Substitutions in an antibody Fv directed at a bacterial DUF3368 domain-containing protein

The target was a bacterial DUF3368 domain-containing protein: MIVSNTSPIINLACIGRLDWLPMLYGEIVIPPAVFHEITVAAPNSPGAVEVRTAAWIRQYPVNNPPLVASLLLELDPGEAEAIACALEVKAKLLLIDERRGRLVAHRLGLSVTGLMGVLLLARKRGLIDSIRPSLDDLRRVAGFWISDALYRRVIEEAGE

The starting Fv, numbered sequentially along its heavy and light chains, was: VH: QVQLVQSGGGLVQPGGSLRVSCAASGFTLSDHRMDWVRQAPGKGFEWVGRSINILGEETTEYAASVRGRFTISRHTSEDLLYLELNTVKTEDTAVYFCARPGIRESIITLRNNGFGIWGQGTMVTVSS VL: DIQMTQSPSSVSASVGDRVIITCRASQGILDFLAWYQQKPGRAPRLLIYDADYLESGVPSRFSGRGSGTEFTLTINSLQPEDFATYYCQQDFEWPETFGGGTKVEIK

This is the structural model for those sequences.
Amino acid sequence: MIVSNTSPIINLACIGRLDWLPMLYGEIVIPPAVFHEITVAAPNSPGAVEVRTAAWIRQYPVNNPPLVASLLLELDPGEAEAIACALEVKAKLLLIDERRGRLVAHRLGLSVTGLMGVLLLARKRGLIDSIRPSLDDLRRVAGFWISDALYRRVIEEAGE
Amino acid sequence: QVQLVQSGGGLVQPGGSLRVSCAASGFTLSDHRMDWVRQAPGKGFEWVGRSINILGEETTEYAASVRGRFTISRHTSEDLLYLELNTVKTEDTAVYFCARPGIRESIITLRNNGFGIWGQGTMVTVSS
Amino acid sequence: DIQMTQSPSSVSASVGDRVIITCRASQGILDFLAWYQQKPGRAPRLLIYDADYLESGVPSRFSGRGSGTEFTLTINSLQPEDFATYYCQQDFEWPETFGGGTKVEIK
């Protein structure tokens, strides 16, 4: 199983590709803070219905308040709980896009990837023939910020 | 050059204690997760435990087979990692390796990739 | 814990042979699989990580394949220095677990 933060879920839902997550990763675990960000704080946002109802999403209540409190000094609640959650369920992979969250998670022994990594894996597994349309949809439809340098690097890594 | 050089080990009686040391060079030990992995004679590998620095505080985890008997610690100013084996059993007989995870870093992925750096191994024999 | 099963336990081969080693996980581990080479009295050497990425300095005759539960290590043209024991390891969940090993011996 793997743990996900908010951004990968919302952005994939925005481009109609939330189904990639169970196809690539199977069960996805989210902490209460991520659940709240998707379903309560923005109840009409893409992905909110799926997070409430999908059998492949499991909510895990984090049970390490001292660690979460320490992480909150640098990170937002979703990031702090996602990192603590991953350590508790012994999942080594965390889906997270935020730079500070990625660096903190890695220092704690987790592997991290984000939305671009999900896209590259989907391409490698044959879920899509080319990554350019999905990259463009993330940029244009989801509004996910992708620098020109990152865009080129992702195309290059895909061999396109 | 990044390397791990081990010392210590030897013969110990059941119920006794022993320390294995691991010296890091070419990198700062306190900045990295460190693991202990063992290999019984003629057998495969078993993860023993890890030490991680979380926000200035060292956290350790152990395999169920050694929890409560083994202790991982560090001497930060000397770049030394220790494994203390206490209340040892004959099934603890193995070569003990310290290891650091490999890292694949890109602007897309930041992953720990198995064990990229290994010490040379230290034999611990538990025998009466 | 995730159990890793390797086969065969040993193989006798000649220089120039193609050798295939199989590793099966007791549950899906995505591509979080590493392969190691170990010679007697030595520490293991990381060959392949993330199922199919070669570690720096590893010859291209080594390749990895697989995802989910089934993985292979292939040595396309066996060299004298390749006679060793090979181990797979899952890096998907803690604790990390290893296969039982495959000894590649000279015929």

All structures and effects described here were predicted, and none rests on a binding measurement.

The first variant, heavy R33Y, was predicted to bind more tightly than the starting Fv and became the working design. In CDR-H1, the arginine had placed a positive charge near target K92, whereas the neutral tyrosine rested against target G109. Relief of charge repulsion, together with the new packing, probably explained the gain.

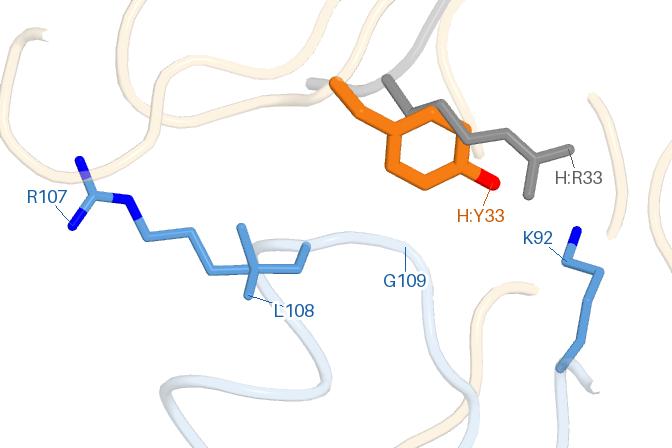
Heavy R33Y beside target K92 and G109, with the old side chain gray, the new one orange and target residues blue. Each close-up shows one of several predicted models, with close polar atoms joined by dashes; the text goes by what most predictions agree on, which may be fewer bonds.

Heavy L110V, in CDR-H3, was predicted to bind far more weakly than the working design. The leucine had touched target L103, H106 and V112 while its backbone hydrogen-bonded to that of target V112. With valine, the complex could not be modelled reliably. The shorter, beta-branched side chain may have failed to reach the same surface.

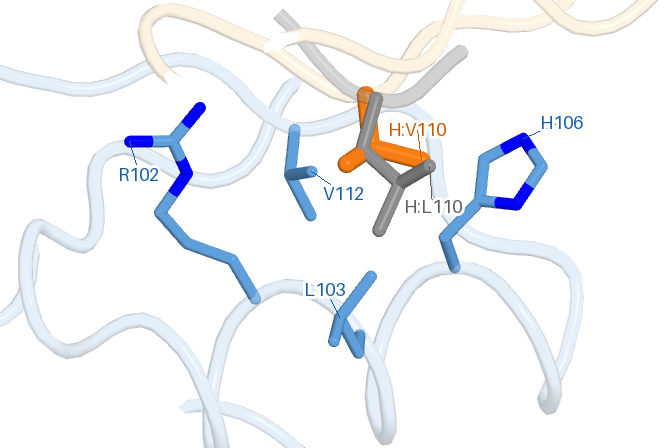
Heavy L110V with target R102, L103, H106 and V112.

With heavy N112D, in the same loop, the Fv was predicted to bind much more weakly. The asparagine had formed hydrogen bonds to target H106 and the backbone of target G109, and its own backbone had bonded to target S111. No dependable binding geometry emerged for the variant. Aspartate has a similar shape but adds a charge and lacks the amide hydrogen-bond donor, which this site plausibly needed.

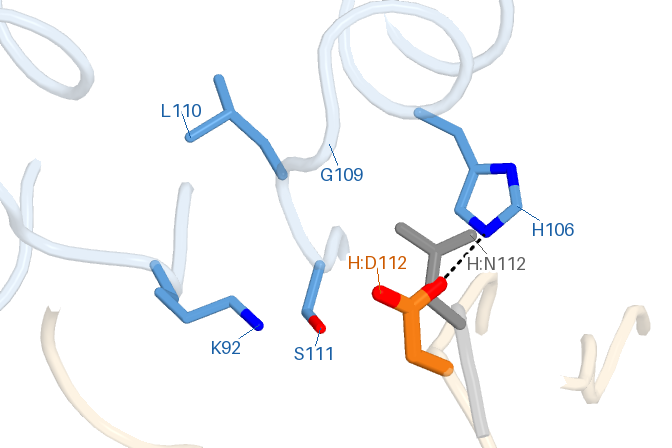
Heavy N112D among target H106, G109, L110 and S111.

The heavy L110T variant was predicted to bind far more weakly, and its placement on the target was uncertain. Threonine is shorter and more polar than leucine, so it was probably a poor replacement against the nonpolar side chains of target L103 and V112.

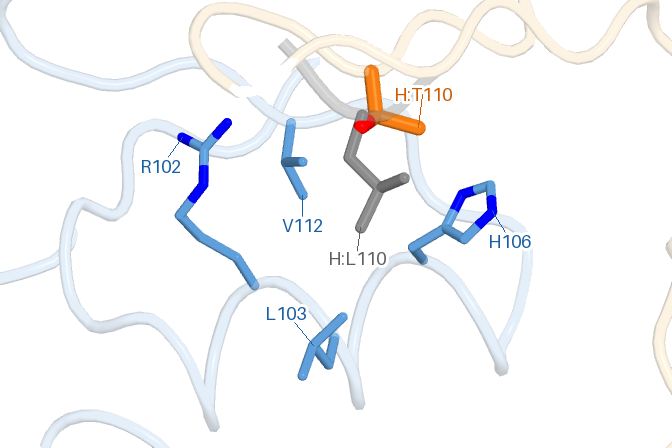
Heavy L110T near target L103, H106 and V112.

Heavy L110I gave a variant predicted to bind much more weakly. Isoleucine kept the contacts with target H106 and V112, including the backbone bond, but lost target L103, and the Fv shifted. New hydrogen bonds formed to target R102, G109 and T113. Meanwhile, heavy N112 lost its bond to target H106, heavy L55 left target S70, and light F32 left target L93. Because the two side chains are isomers, shape seemed to matter here beyond size or hydrophobicity.

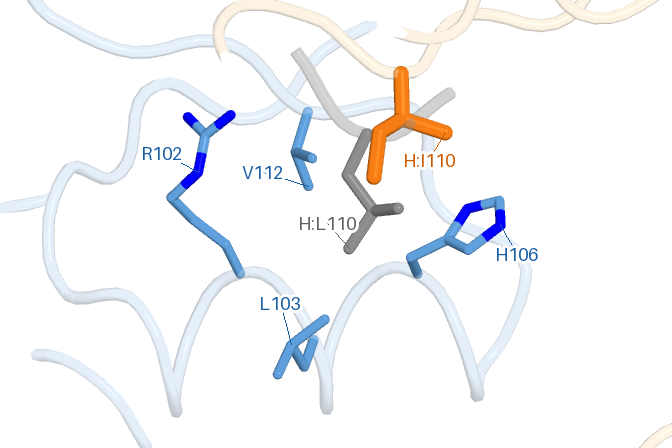
Heavy L110I alongside target L103, H106 and V112.

In CDR-L3, the light E93G variant was predicted to bind far more weakly. The glutamate had only grazed target M1, K90 and K92, and glycine made no lasting contact. Among other rearrangements, neighbouring light F92 lost its backbone bond to target K92, and light W94 lost contact with target L87. The flexibility of glycine may have loosened the loop that positioned both residues.

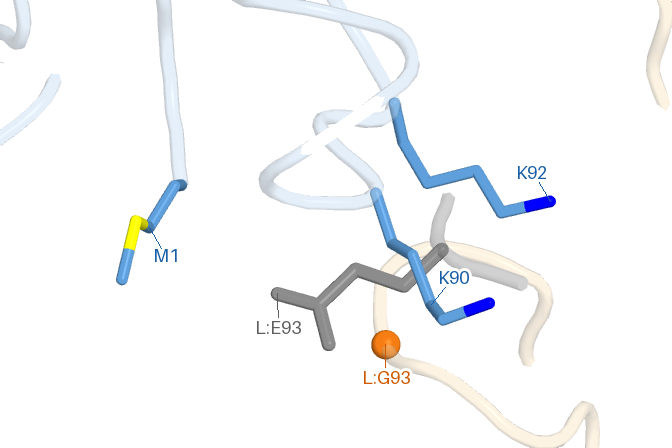
Light E93G with target M1, K90 and K92.

Carrying light E96Q, the Fv was predicted to bind much more weakly. This CDR-L3 glutamate had formed a salt bridge with target K92, and the variant yielded no trustworthy model of the complex. Glutamine is nearly the same size but neutral, which pointed to the lost negative charge as the cause.

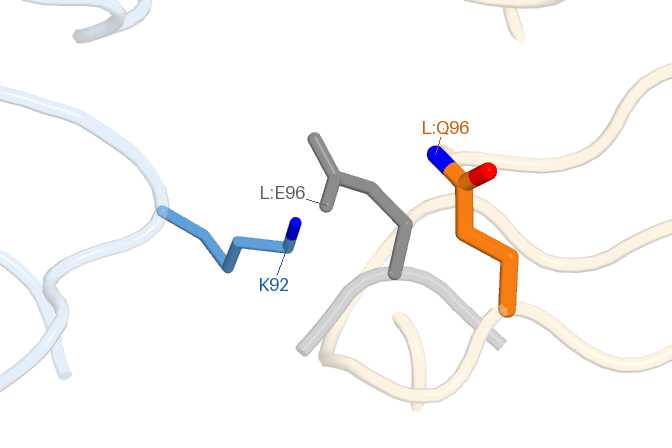
Light E96Q beside target K92.

Heavy T109V was predicted to bind far more weakly. The threonine, in CDR-H3, had made only glancing contact with target R102, V112 and T113, and the valine variant could not be placed with confidence. The substitution exchanged a hydroxyl for a methyl group, but those faint contacts did not explain so large an effect.

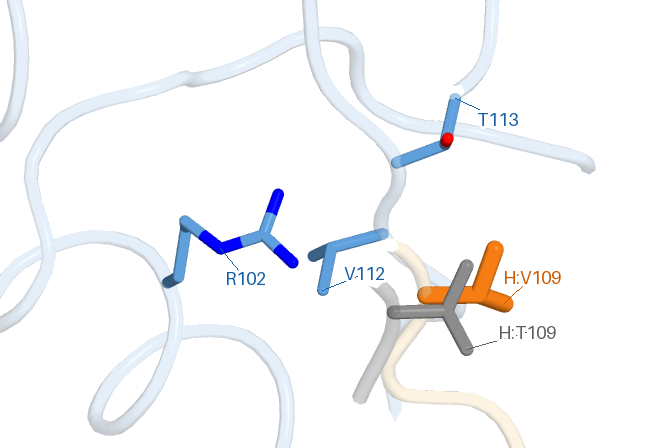
Heavy T109V near target R102, V112 and T113.

The variant bearing heavy L110F was predicted to bind much more weakly and had no well-defined position on the target. Although phenylalanine is hydrophobic, its rigid ring may have been too bulky for the space that leucine occupied among target L103, H106 and V112.

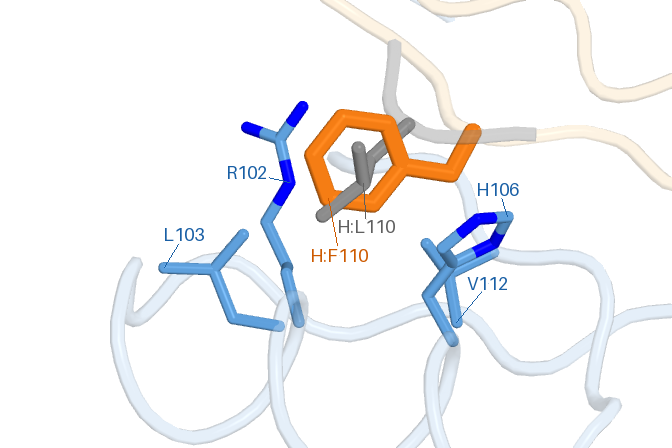
Heavy L110F among target R102, L103, H106 and V112.

After the substitution heavy N112Q, the Fv was predicted to bind far more weakly, and no reliable complex was obtained. Glutamine retained the amide but carried it one methylene further out. The hydrogen bonds to target H106 and G109 therefore appeared to depend on the reach of asparagine as well as its chemistry.

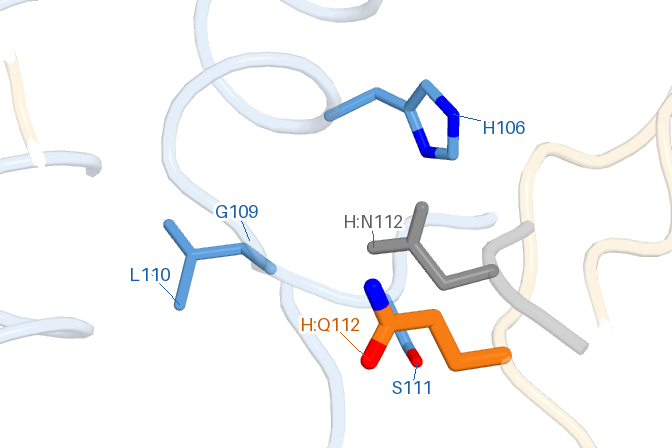
Heavy N112Q with target H106, G109, L110 and S111.

Light F32M, in CDR-L1, was predicted to bind far more tightly and was carried into the working design. Phenylalanine had lain against target L93 and S111, while methionine touched only L93. A flexible nonpolar chain may have fitted that leucine better than a ring did, although the contacts alone did not account for the size of the gain.

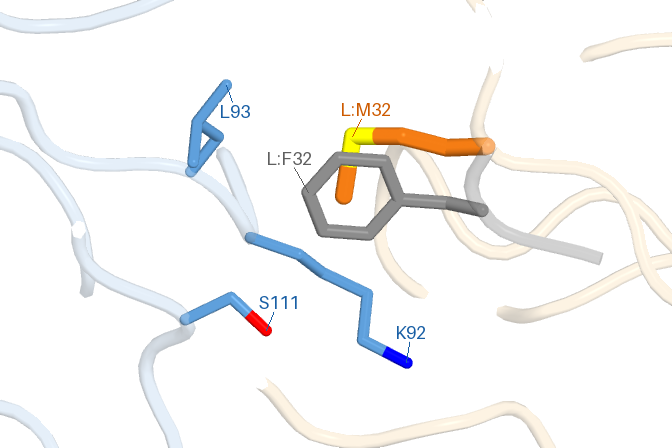
Light F32M beside target K92, L93 and S111.

A variant combining heavy T109A, R111L and N113R in CDR-H3 was predicted to bind more tightly and became the working design. Heavy A109 settled against target T113, which threonine had only brushed. Heavy L111 made less contact with target S111 than arginine had, but heavy R113 hydrogen-bonded to that serine, whereas asparagine had had no steady partner. Nearby, heavy E105 replaced heavy I103 against target H106, heavy L110 reached target R102, and heavy N112 gained a bond to the backbone of target H106. The loop may have seated better overall, but no single substitution could be credited.

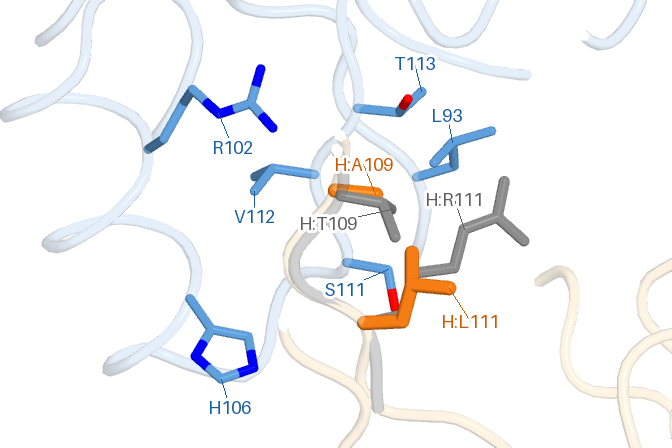
Heavy R111L and T109A with target H106, S111, V112 and T113.

Together, heavy I52T, heavy S106N and light D31E produced an Fv predicted to bind much more weakly than the new working design. In CDR-H2, heavy T52 kept the contact with target L108. Previously marginal contacts became firmer, as heavy N106 lay against target R153 and light E31 formed a salt bridge with target K124. Heavy I103 replaced heavy E105 at target H106, and heavy N112 gained a bond to target S111 but lost those to the backbones of target H106 and L110. These losses, or a more polar neighbour for target L108, may have outweighed the gains, though the effects were not separable.

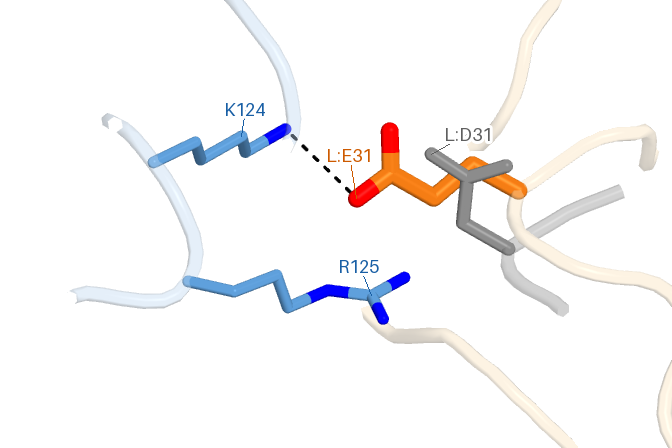
Light D31E near target K124 and R125.

The combination of heavy E105R, heavy A109S and light L30I was predicted to bind more weakly. Heavy R105 scarcely reached target H106, where glutamate had packed, while heavy S109 stayed against target T113. Light I30 retained the contact with target Y25 but lost target I2. Hydrogen bonds from heavy N112 to the target H106 backbone and from heavy R113 to target S111 also disappeared. Any of these losses could have contributed.

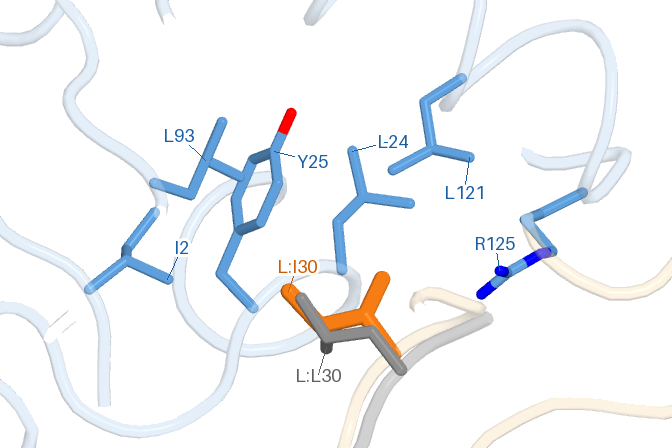
Light L30I with target I2, L24, Y25 and L93.

On its own, heavy A109S was predicted to bind about as tightly as the working design, which kept alanine. Serine replaced packing against target T113 with a hydrogen bond, and heavy I103 regained target H106. Either small residue thus seemed acceptable, suggesting that the preceding decline involved heavy E105R, light L30I or both.

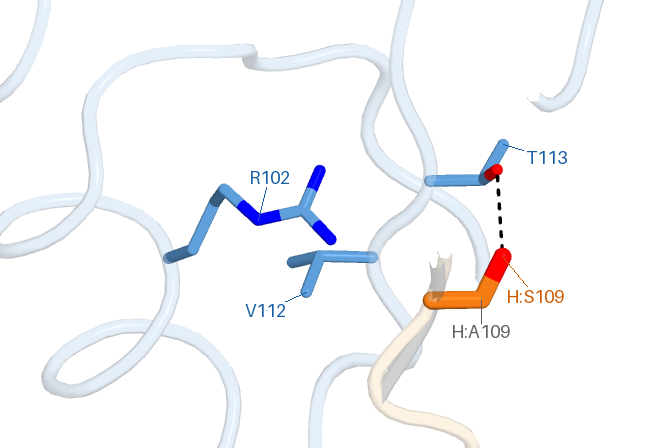
Heavy A109S beside target R102, V112 and T113.

The best design overall carried heavy R33Y, T109A, R111L and N113R with light F32M, and was predicted to bind far more tightly than the starting Fv. Its interface was modelled with confidence, and its sequence was: VH: QVQLVQSGGGLVQPGGSLRVSCAASGFTLSDHYMDWVRQAPGKGFEWVGRSINILGEETTEYAASVRGRFTISRHTSEDLLYLELNTVKTEDTAVYFCARPGIRESIIALLNRGFGIWGQGTMVTVSS VL: DIQMTQSPSSVSASVGDRVIITCRASQGILDMLAWYQQKPGRAPRLLIYDADYLESGVPSRFSGRGSGTEFTLTINSLQPEDFATYYCQQDFEWPETFGGGTKVEIK

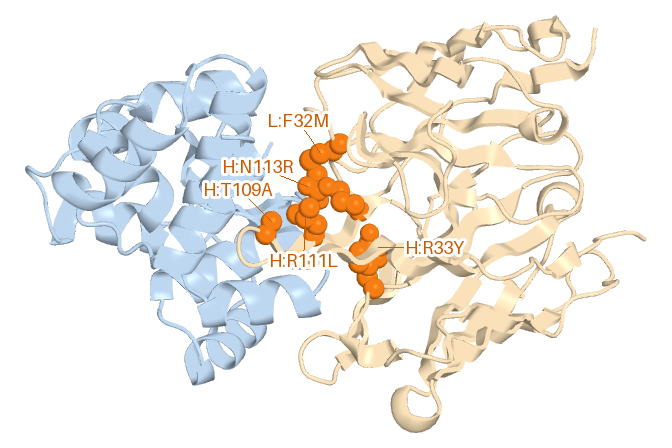
The final complex, with the target pale blue, the Fv pale orange and side chains that differ from the start as orange spheres.

The predictions favored a CDR-H3 fitted closely to the target strand at S111 to T113 and the helix bearing target R102, L103 and H106. This called for leucine at heavy 110, where shorter, beta-branched or aromatic replacements all fared poorly, and asparagine at heavy 112, where neither an acid nor a longer amide served. Alanine or serine suited heavy 109 in the final loop, which also held heavy L111 and R113, whereas valine had been disfavored in the earlier one. Heavy I107 and I108, never varied, supplied nonpolar packing around target M116, L120, L150 and V154.

Around target K92, the predictions favored acidic partners, with salt bridges from light D91 and E96, and tyrosine over arginine at heavy 33. They also preferred methionine to phenylalanine at light 32, against target L93. The changes to avoid there were neutralizing light E96 and placing glycine at light 93, between the residues that bonded to the backbones of target K90 and K92. Across the interface, preserving side-chain fit and existing backbone hydrogen bonds appeared to matter more for predicted binding than simply adding contacts.